Antibody Fv design against a 2Fe-2S ferredoxin-type protein from Spirochaetaceae

The target was a 2Fe-2S ferredoxin-type domain-containing protein from Spirochaetaceae, and the sequence used may be just one domain of it. The binder, an antibody Fv, was placed on a site made of helices, adjoining loops and strands near the N terminus.

Target sequence: MLIEFVLNDEPTSVEVPAYKRLADVLREGFNLTGLRSACGKGYCGLCTVVLNEELVYSCMIPVFQIRGKSVQTIEGYAETEGFNDVFEGFKEAGVHLCDYCAPTRTLTTGILLDRYVRPDARQIEEILSSVKCNCTPYETLKKGILLTSQIRQKRLKS

Starting design: VH: EVHLLESGGNLVQPGGSLRLSCAASGFVSPYSAMSWVRQAPGKGLEWVSGVNGIGGSTDYADAVKGRFTITRDNSKNTLYLQMNSLRAEDTAIYYCAKLKYRGRGLNLDSWGQGTLVTVSS VL: DIQMTQSPSSLSASVGDRVTITCQASQDINIFLAWYQQKPGKAPELRIYDASTLLTGVPSRFSGSGSGTDFTFTISSLQPEDIATYYCQQNKNPPLTFGPGTKVDIK

In silico complex, binder last:
């Protein structure tokens, strides 16, 4: 099946079986290894990408569902000023991420703040719980998100 | 528009050491992948080393592995190449490049003007 | 490591001629191939990525094709400003190796 979509702001296509997992297509067909593959069953969240502005577990998305849609991975997000806000906020908060969770924690924080520049406690908790990784204390990550929010508010104001 | 400026190229004796710097100006994400590419006089391009922007992993061409070390200082927006145990065949113009994700891969999107390293006795 | 070869090593052609450069990878690189143009005394510049996709602003006389191990770069009507050395590069796996280059001159 030929599937046309937008990947990291670039129109593209891929010919694969319709039910192939999006995570496998992105890693194997597009060499996008910033998304991690650990559990393969929608549990750990390390495969998270953006599909039409929504965070999804790419290991749970059959590739036919992306037809005509936009997919964004950490590789594309890393080129944005929004990403830089997250990097600076995490640095200021003392957030130290391992190689496995760093892309996902960064992407999910960035997308949360794209939607809610001043997120409430429930919105922060939902984003943090969407990824199962114990490399960084929960309160430090929460501090990182809140500092990123302040940095982004200041950047958007100017 | 990203501007890259290499410095630190010099004349050194075989076995010597040298550190190259690449100062970046303009928007460069701290997760942007960056590379060093060299070109011996009258010869083709040779990829030397790179740092992956995501996860911070590094890679090296076989010819320089164990002798060269790539590092990045995001606070100074600067890429470094520490070159040890230099040999005559390391004589080249060394380019700094910023990679950008386009289509399916990372491409050497922005290049500096290069700095000349000469290794001779 | 993935080795890249190019053919020819150099060529001369007249303005308006069709120019063809080939590139071969030592193993399957899918479409993870880019073409760079280096004008004399200048740093290289990206022209084609994903084997066949022109970077925005690149003239339509440039084209690329191929997948797997065999790739072709074509200038349909050579212009004086196209005098340069052209390099293919695989970007599937580090080290991100270049071909040896093809020097293009005007007769």
């Amino acid at each position: 099946m030929l599937i046309e979509f937008v990947l990291n702001d670039e129109p593209t296509s891929v010919e694969v079986p319709a039910y192939k997992r999006l995570a496998d297509v992105l890693r194997e067909g597009f060499n996008l290894t910033g998304l991690r593959s650990a559990c393969g069953k929608g549990y750990c969240g390390l495969c998270t990408v953006v599909l039409n502005e929504e965070l999804v577990y790419s290991c749970m998305i059959p590739v036919f569902q992306i037809r005509g849609k936009s997919v964004q991975t950490i590789e594309g997000y890393a080129e944005t000023e929004g990403f830089n806000d997250v990097f600076e906020g995490f640095k200021e908060a003392g957030v130290h991420l391992c190689d496995y969770c760093a892309p996902t924690r960064t992407l999910t924080t960035g997308i949360l703040l794209d939607r809610y520049v001043r997120p409430d406690a429930r919105q922060i908790e939902e984003i943090l719980s969407s990824v199962k990784c114990n490399c960084t204390p929960y309160e430090t990550l929460k501090k990182g998100i809140l500092l990123t929010s302040q940095i982004r508010q200041k950047r958007l104001k100017s | 528009e990203v501007h890259l400026l290499e410095s630190g190229g010099n004349l050194v004796q075989p076995g010597g050491s040298l550190r190259l710097s690449c100062a970046a100006s303009g928007f460069v994400s701290p997760y942007s992948a960056m590379s060093w590419v060299r070109q011996a006089p009258g010869k083709g391009l040779e990829w030397v080393s790179g740092v992956n922007g995501i996860g911070g992993s590094t890679d090296y061409a076989d010819a320089v592995k164990g002798r060269f070390t790539i590092t990045r200082d995001n606070s100074k927006n600067t890429l470094y190449l520490q070159m040890n145990s230099l040999r005559a065949e390391d004589t080249a113009i060394y380019y700094c490049a910023k990679l950008k994700y386009r289509g399916r891969g990372l491409n050497l999107d922005s290049w500096g003007q290069g700095t000349l390293v000469t290794v001779s006795s | 490591d993935i080795q890249m070869t190019q053919s020819p090593s150099s060529l001369s052609a007249s303005v308006g001629d069709r120019v063809t450069i080939t590139c071969q990878a030592s193993q399957d690189i899918n479409i993870f191939l880019a073409w760079y143009q280096q004008k004399p005394g200048k740093a290289p510049e990206l022209r084609i990525y994903d084997a066949s996709t022109l970077l925005t602003g690149v003239p339509s006389r440039f084209s690329g094709s191929g997948s797997g191990t065999d790739f072709t770069f074509t200038i349909s009507s050579l212009q004086p400003e196209d005098i340069a050395t052209y390099y293919c590069q695989q970007n599937k796996n580090p080290p991100l190796t270049f071909g040896p280059g093809t020097k293009v001159d005007i007769k």

Numbering runs sequentially along each chain and follows no antibody scheme. Binder residues are marked VH or VL, and unmarked residues belong to the target. In the starting model, CDR-H1 lay against the helical surface around Ala78, Phe83 and Phe87, with CDR-H2 beside it at Ile74 and Pro103. CDR-H3 stretched from Glu79 past Phe30 to the strand at Ser13, while VL met Glu10, Phe30 and Asn31.

All structures and outcomes described here were computed, and none was checked by experiment. Each variant was built on the best design so far and compared with it.

1. VH R102K, in CDR-H3, was predicted to strengthen binding. Both the arginine and the lysine only grazed Glu10, and the positive charge near this acidic residue was preserved. The visible changes were in CDR-H1. VH Ser29 gained packing on Ala78, and VH Tyr31 gained packing on Ile74 and a hydrogen bond to the backbone of Ala102. Meanwhile VH Tyr31 left Phe87 and VH Phe27 left Glu81. The benefit may have come from this reseating, since the lysine's own contact did not explain it. The substitution was carried forward.

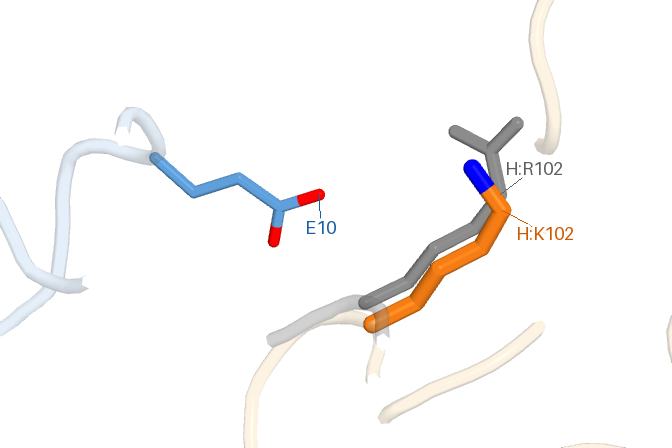
VH R102K beside Glu10, with the old side chain in gray, the new one in orange and target residues in blue. In every panel, a dashed line is a polar contact in that particular model; the discussion ignores those that don't recur across predictions.

2. VH R104N, also in CDR-H3, was strongly disfavored by the calculation. The arginine had packed on Phe30 and hydrogen-bonded to the backbones of Ser13 and Gly29. With asparagine, the complex could not be modelled reliably. Arginine carries several hydrogen-bond donors at the end of a long chain, and the short amide of asparagine probably could not reach the same backbone carbonyls. VH Arg104 was retained.

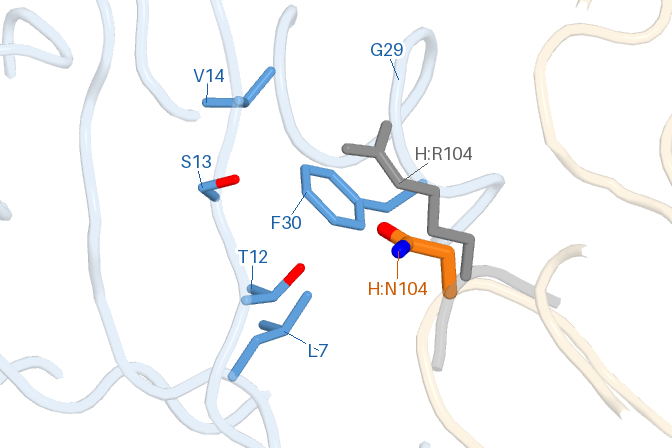
VH R104N, laid onto the earlier design's pose, with Leu7, Thr12, Ser13, Val14, Gly29 and Phe30.

3. The VH R104M variant was predicted to bind much worse. It too gave no dependable binding mode. Methionine is long and flexible enough that it might lie against Phe30, but its side chain cannot donate hydrogen bonds to Ser13 or Gly29. Together with the asparagine result, this suggested that the position needed both reach and a polar tip, so the arginine stayed.

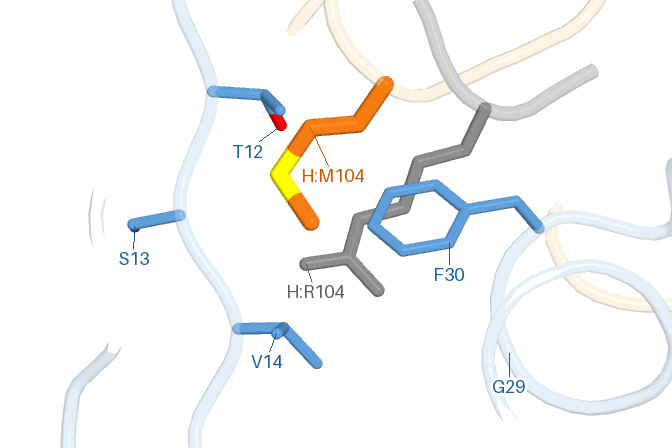
VH R104M with Thr12, Ser13, Val14, Gly29 and Phe30.

4. The calculation favored VH G55V, in CDR-H2. The glycine had been in marginal contact with Arg36 and Asp99, and the valine was in similarly light contact with Thr33 and Arg36. Elsewhere, packing was lost between VH Ser29 and Ala78, VH Tyr31 and Pro103, and VH Ile54 and Gly34. These contacts offered no clear reason for the gain, although a beta-branched residue in place of glycine may have made the loop less flexible. This variant became the best design so far.

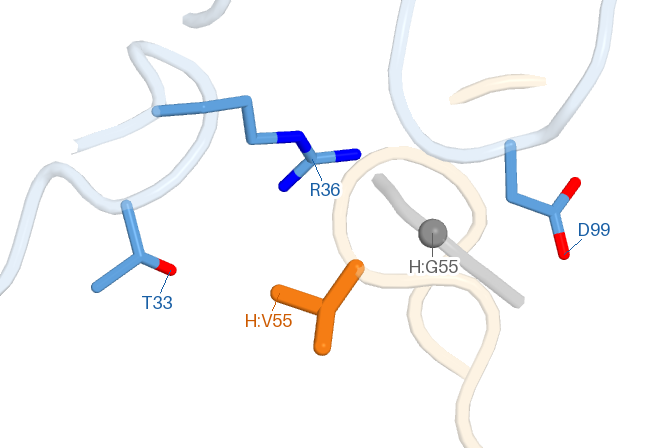
VH G55V near Thr33, Arg36 and Asp99.

5. VH Y31F, in CDR-H1, was predicted to be harmless but brought no clear gain. The tyrosine had packed on Ile74 and Phe83. Phenylalanine kept these contacts and added Ala78, Ala102, Pro103 and Thr106. The hydroxyl therefore seemed dispensable in this largely nonpolar pocket, yet touching more residues did not make the design better. VH Tyr31 was left in place.

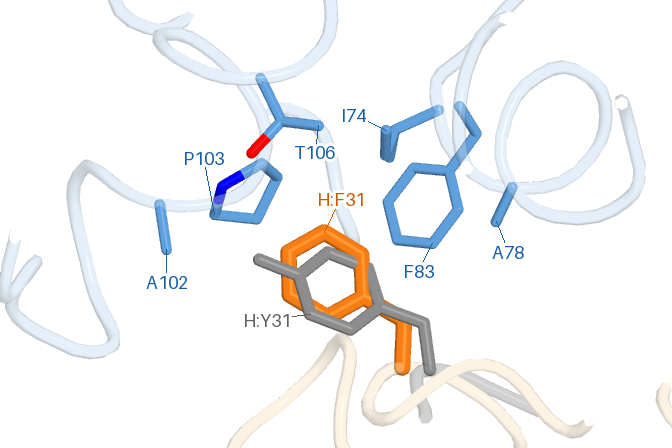
VH Y31F among Ile74, Ala78, Phe83, Ala102, Pro103 and Thr106.

6. VH Y101T, in CDR-H3, was predicted to be very harmful. The tyrosine had packed on Leu32 and Glu75 and hydrogen-bonded to the backbone of Asn31, linking a target loop to a neighboring helix. With threonine, the position of the Fv on the target became uncertain. Threonine has a hydroxyl too, but it presumably lacked the reach and broad flat surface needed to span this gap. The substitution was dropped.

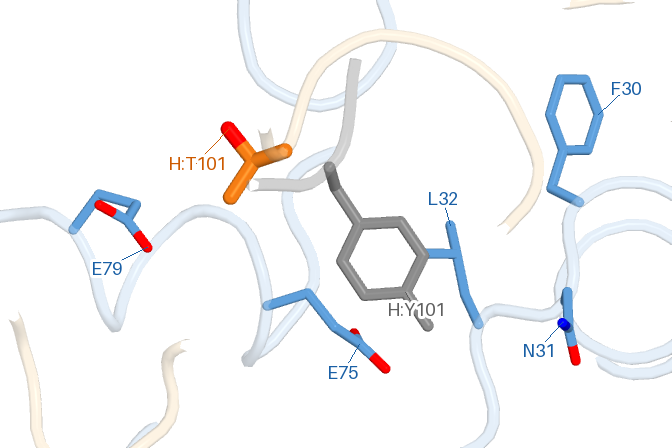
VH Y101T with Phe30, Asn31, Leu32, Glu75 and Glu79.

7. VL K92T, in CDR-L3, was predicted to weaken binding sharply. The lysine had formed a hydrogen bond to Asn31 through its own backbone, and the threonine made the same bond, so the contacts did not account for the result. Loss of the positive charge or an effect of beta-branching on the loop might have been responsible. VL Lys92 was kept.

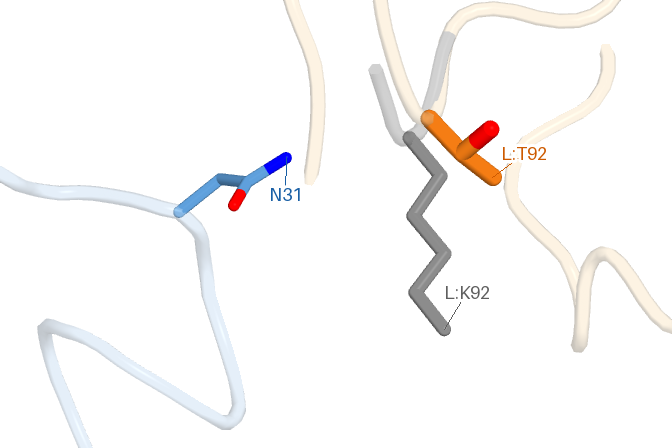
VL K92T next to Asn31.

8. The calculation strongly disfavored VH Y31H. Where the tyrosine had packed on Ile74 and Phe83, the histidine packed on Phe83 and Phe87 and no longer met Ile74. VH Ile54 gained contact with Pro103, but that did not make up the difference. Since phenylalanine had been tolerated, the likely problem was that the smaller, more polar imidazole suited the nonpolar pocket less well than a six-membered ring. The tyrosine remained.

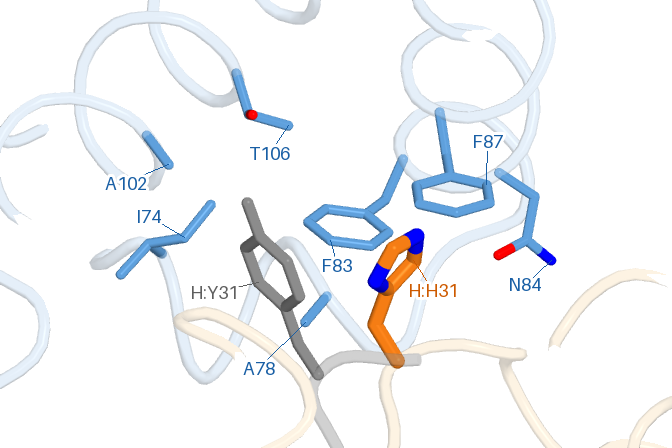
VH Y31H with Ile74, Ala78, Phe83, Asn84, Phe87, Ala102 and Thr106.

9. VH G53R, in CDR-H2, was predicted to be helpful. The glycine had made no consistent contact with the target, while the arginine brushed Phe87. In addition, VH Val55 now packed on Thr33. Arginine can interact favorably with an aromatic ring, but this contact was so light that a repositioning of CDR-H2 was an equally plausible explanation. The substitution joined VH R102K and VH G55V in the best design so far.

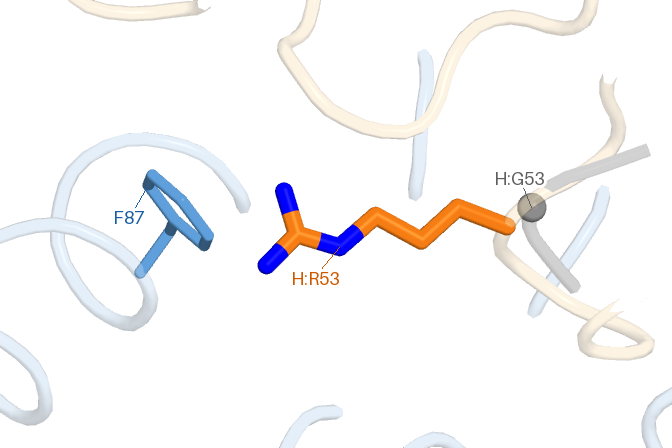
VH G53R near Phe87.

10. With VH R104I, the design was predicted to bind far worse. The isoleucine still packed on Phe30, but the arginine's hydrogen bonds to the backbones of Ser13 and Gly29 were gone. Nonpolar contact with Phe30 was apparently not enough. As with asparagine and methionine, the result pointed to a need for a long side chain ending in hydrogen-bond donors, though arginine's charge may also have mattered. VH Arg104 was again retained.

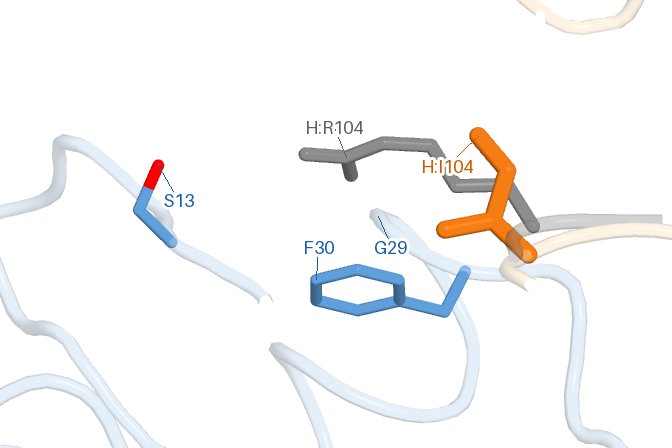
VH R104I with Ser13, Gly29 and Phe30.

11. VH S29A, in CDR-H1, left predicted binding essentially unchanged. The serine's hydrogen bond to the backbone of Ala78 was replaced by packing of the alanine on Glu79, and VH Asn74 gained contact with Phe87. Either the hydrogen bond contributed little or the new packing offset its loss. The variant was not adopted.

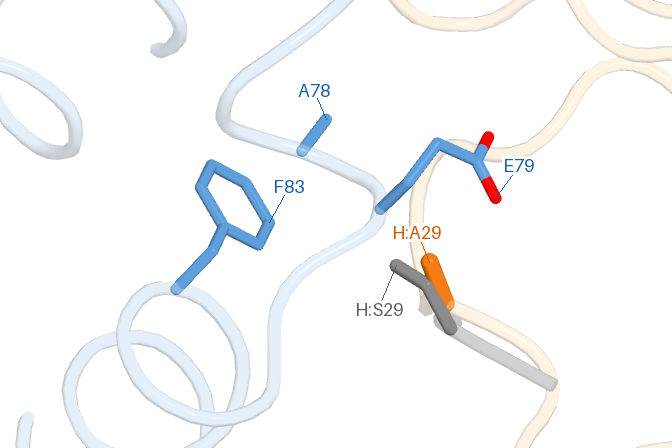
VH S29A with Ala78, Glu79 and Phe83.

12. The combination VH I54L + VL I31L + VL Y49F was favored by the calculation. In CDR-H2, VH Ile54 had packed on Glu75 and used its backbone to hydrogen-bond to Arg36. The leucine kept both contacts and also packed on Gly34, Ile74 and Pro103, perhaps because branching farther from the backbone fitted this nonpolar patch better. VH Tyr31 also gained packing on Ile74 and Ala78. In CDR-L1, neither VL Ile31 nor VL Leu31 made lasting contact with the target. In the framework, VL Phe49 still packed on Glu10 but lacked the tyrosine's hydrogen bond to it, and the backbone of VH Gly103 lost its bond to Glu10 as well. The overall pattern suggested that added nonpolar packing outweighed the lost bonds, but no substitution was tested alone, so none could be credited individually. All three were carried forward.

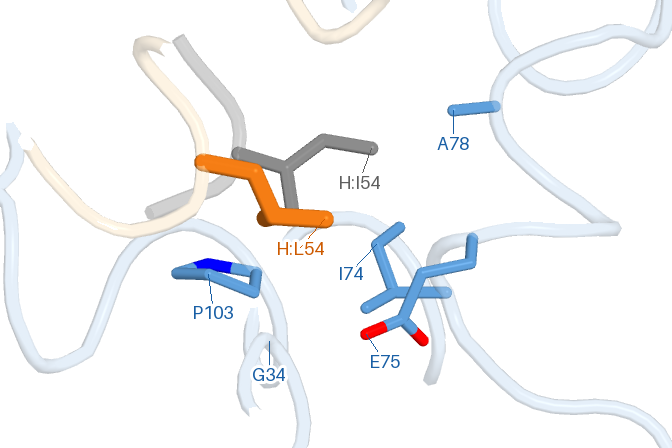
VH I54L with Gly34, Ile74, Glu75, Ala78 and Pro103.

13. The calculation was indifferent to VH V55T. The valine had packed on Thr33, whereas the threonine only skimmed it. The two side chains are similar in size and both are beta-branched, which fitted the idea that shape mattered more here than a fully nonpolar surface. VH Val55 stayed.

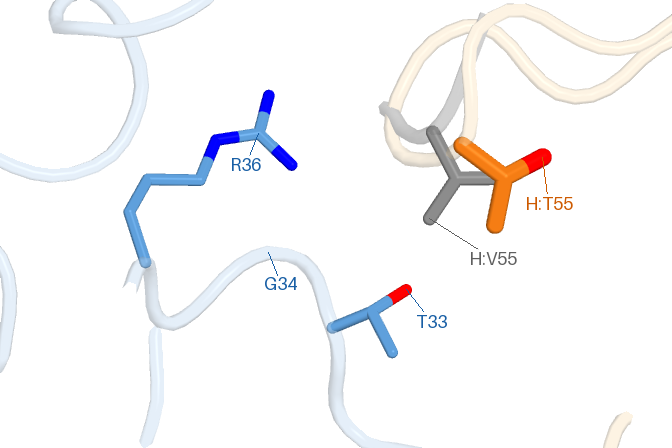
VH V55T near Thr33, Gly34 and Arg36.

14. VL P94I, in CDR-L3, was predicted to bind about as well as the best design so far. Neither the proline nor the isoleucine engaged the target consistently, and new packing of VL Phe32 on Gly29 brought no evident advantage. The loop seemed able to do without this proline, but the substitution was not taken up.

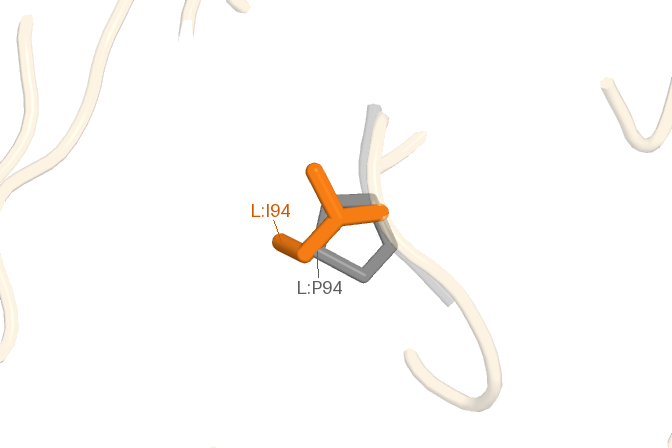
VL P94I, with no target residue close enough to be drawn.

15. VH L99K, in CDR-H3, was predicted to weaken binding greatly. The leucine had made only glancing contact with Glu79, and the lysine formed no stable contact with the target, not even a salt bridge to that glutamate. So small a change at the interface did not explain the outcome. The leucine may have supported the shape of CDR-H3, and a charged residue between VH Lys98 and VH Lys100 could have disturbed it. The variant was set aside.

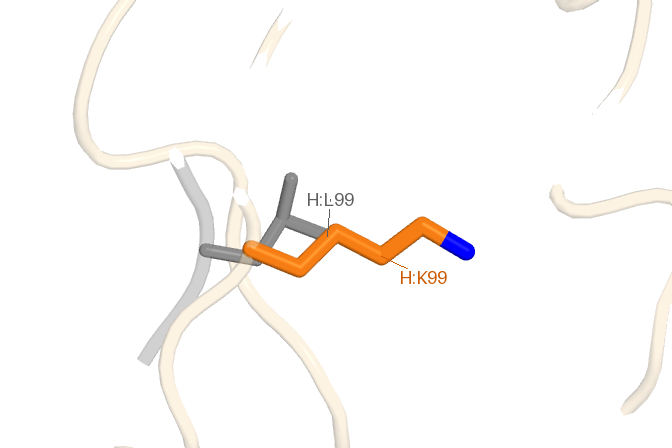
VH L99K, with no target residue near enough to be shown.

The best design overall was variant 12, which carried VH G53R + I54L + G55V + R102K and VL I31L + Y49F. It was predicted to bind far better than the starting design, and its interface was modelled with confidence.

Final design: VH: EVHLLESGGNLVQPGGSLRLSCAASGFVSPYSAMSWVRQAPGKGLEWVSGVNRLVGSTDYADAVKGRFTITRDNSKNTLYLQMNSLRAEDTAIYYCAKLKYKGRGLNLDSWGQGTLVTVSS VL: DIQMTQSPSSLSASVGDRVTITCQASQDINLFLAWYQQKPGKAPELRIFDASTLLTGVPSRFSGSGSGTDFTFTISSLQPEDIATYYCQQNKNPPLTFGPGTKVDIK

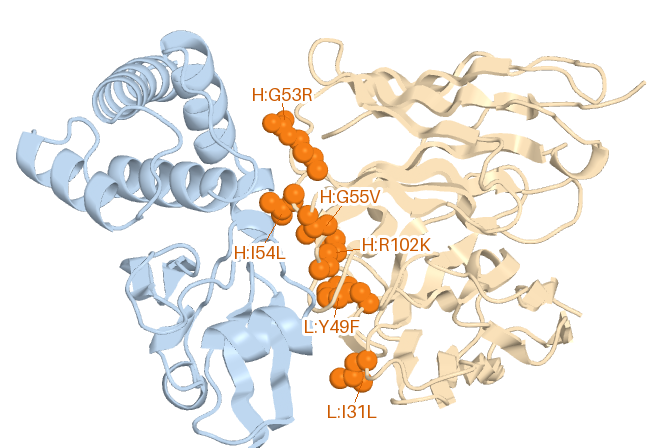
The final complex, with the target in pale blue, the binder in pale orange and the side chains that differ from the start as orange spheres.

For this target, the predictions favored a binder that combined nonpolar packing on the helices with well-placed hydrogen bonds to the target's backbone. In CDR-H3, they favored arginine at VH 104, lying on Phe30 and reaching the backbone of Ser13, and a large aromatic residue, tyrosine, at VH 101 against Leu32 and Glu75. The pocket formed by Ile74, Ala78, Phe83 and Pro103 suited tyrosine or phenylalanine at VH 31. In CDR-H2, the preferred arrangement had arginine at VH 53, a small beta-branched residue at VH 55 and, as part of a combined change, leucine at VH 54. Lysine was preferred to arginine at VH 102.

The final model also had VH Lys98, VH Lys100 and VH Ser32 gathered around Glu79, VH Phe27 and VH Pro30 on the helical surface, and VL Phe32 on Phe30 and Asn31, though none of these positions was varied. Side-chain hydrogen bonds from VH 29 and VL 49 appeared dispensable. The predictions argued against short or nonpolar residues at VH 104, threonine at VH 101 and histidine at VH 31. They also argued against lysine at VH 99 and threonine at VL 92, two positions whose importance could not be read from their contacts with the target.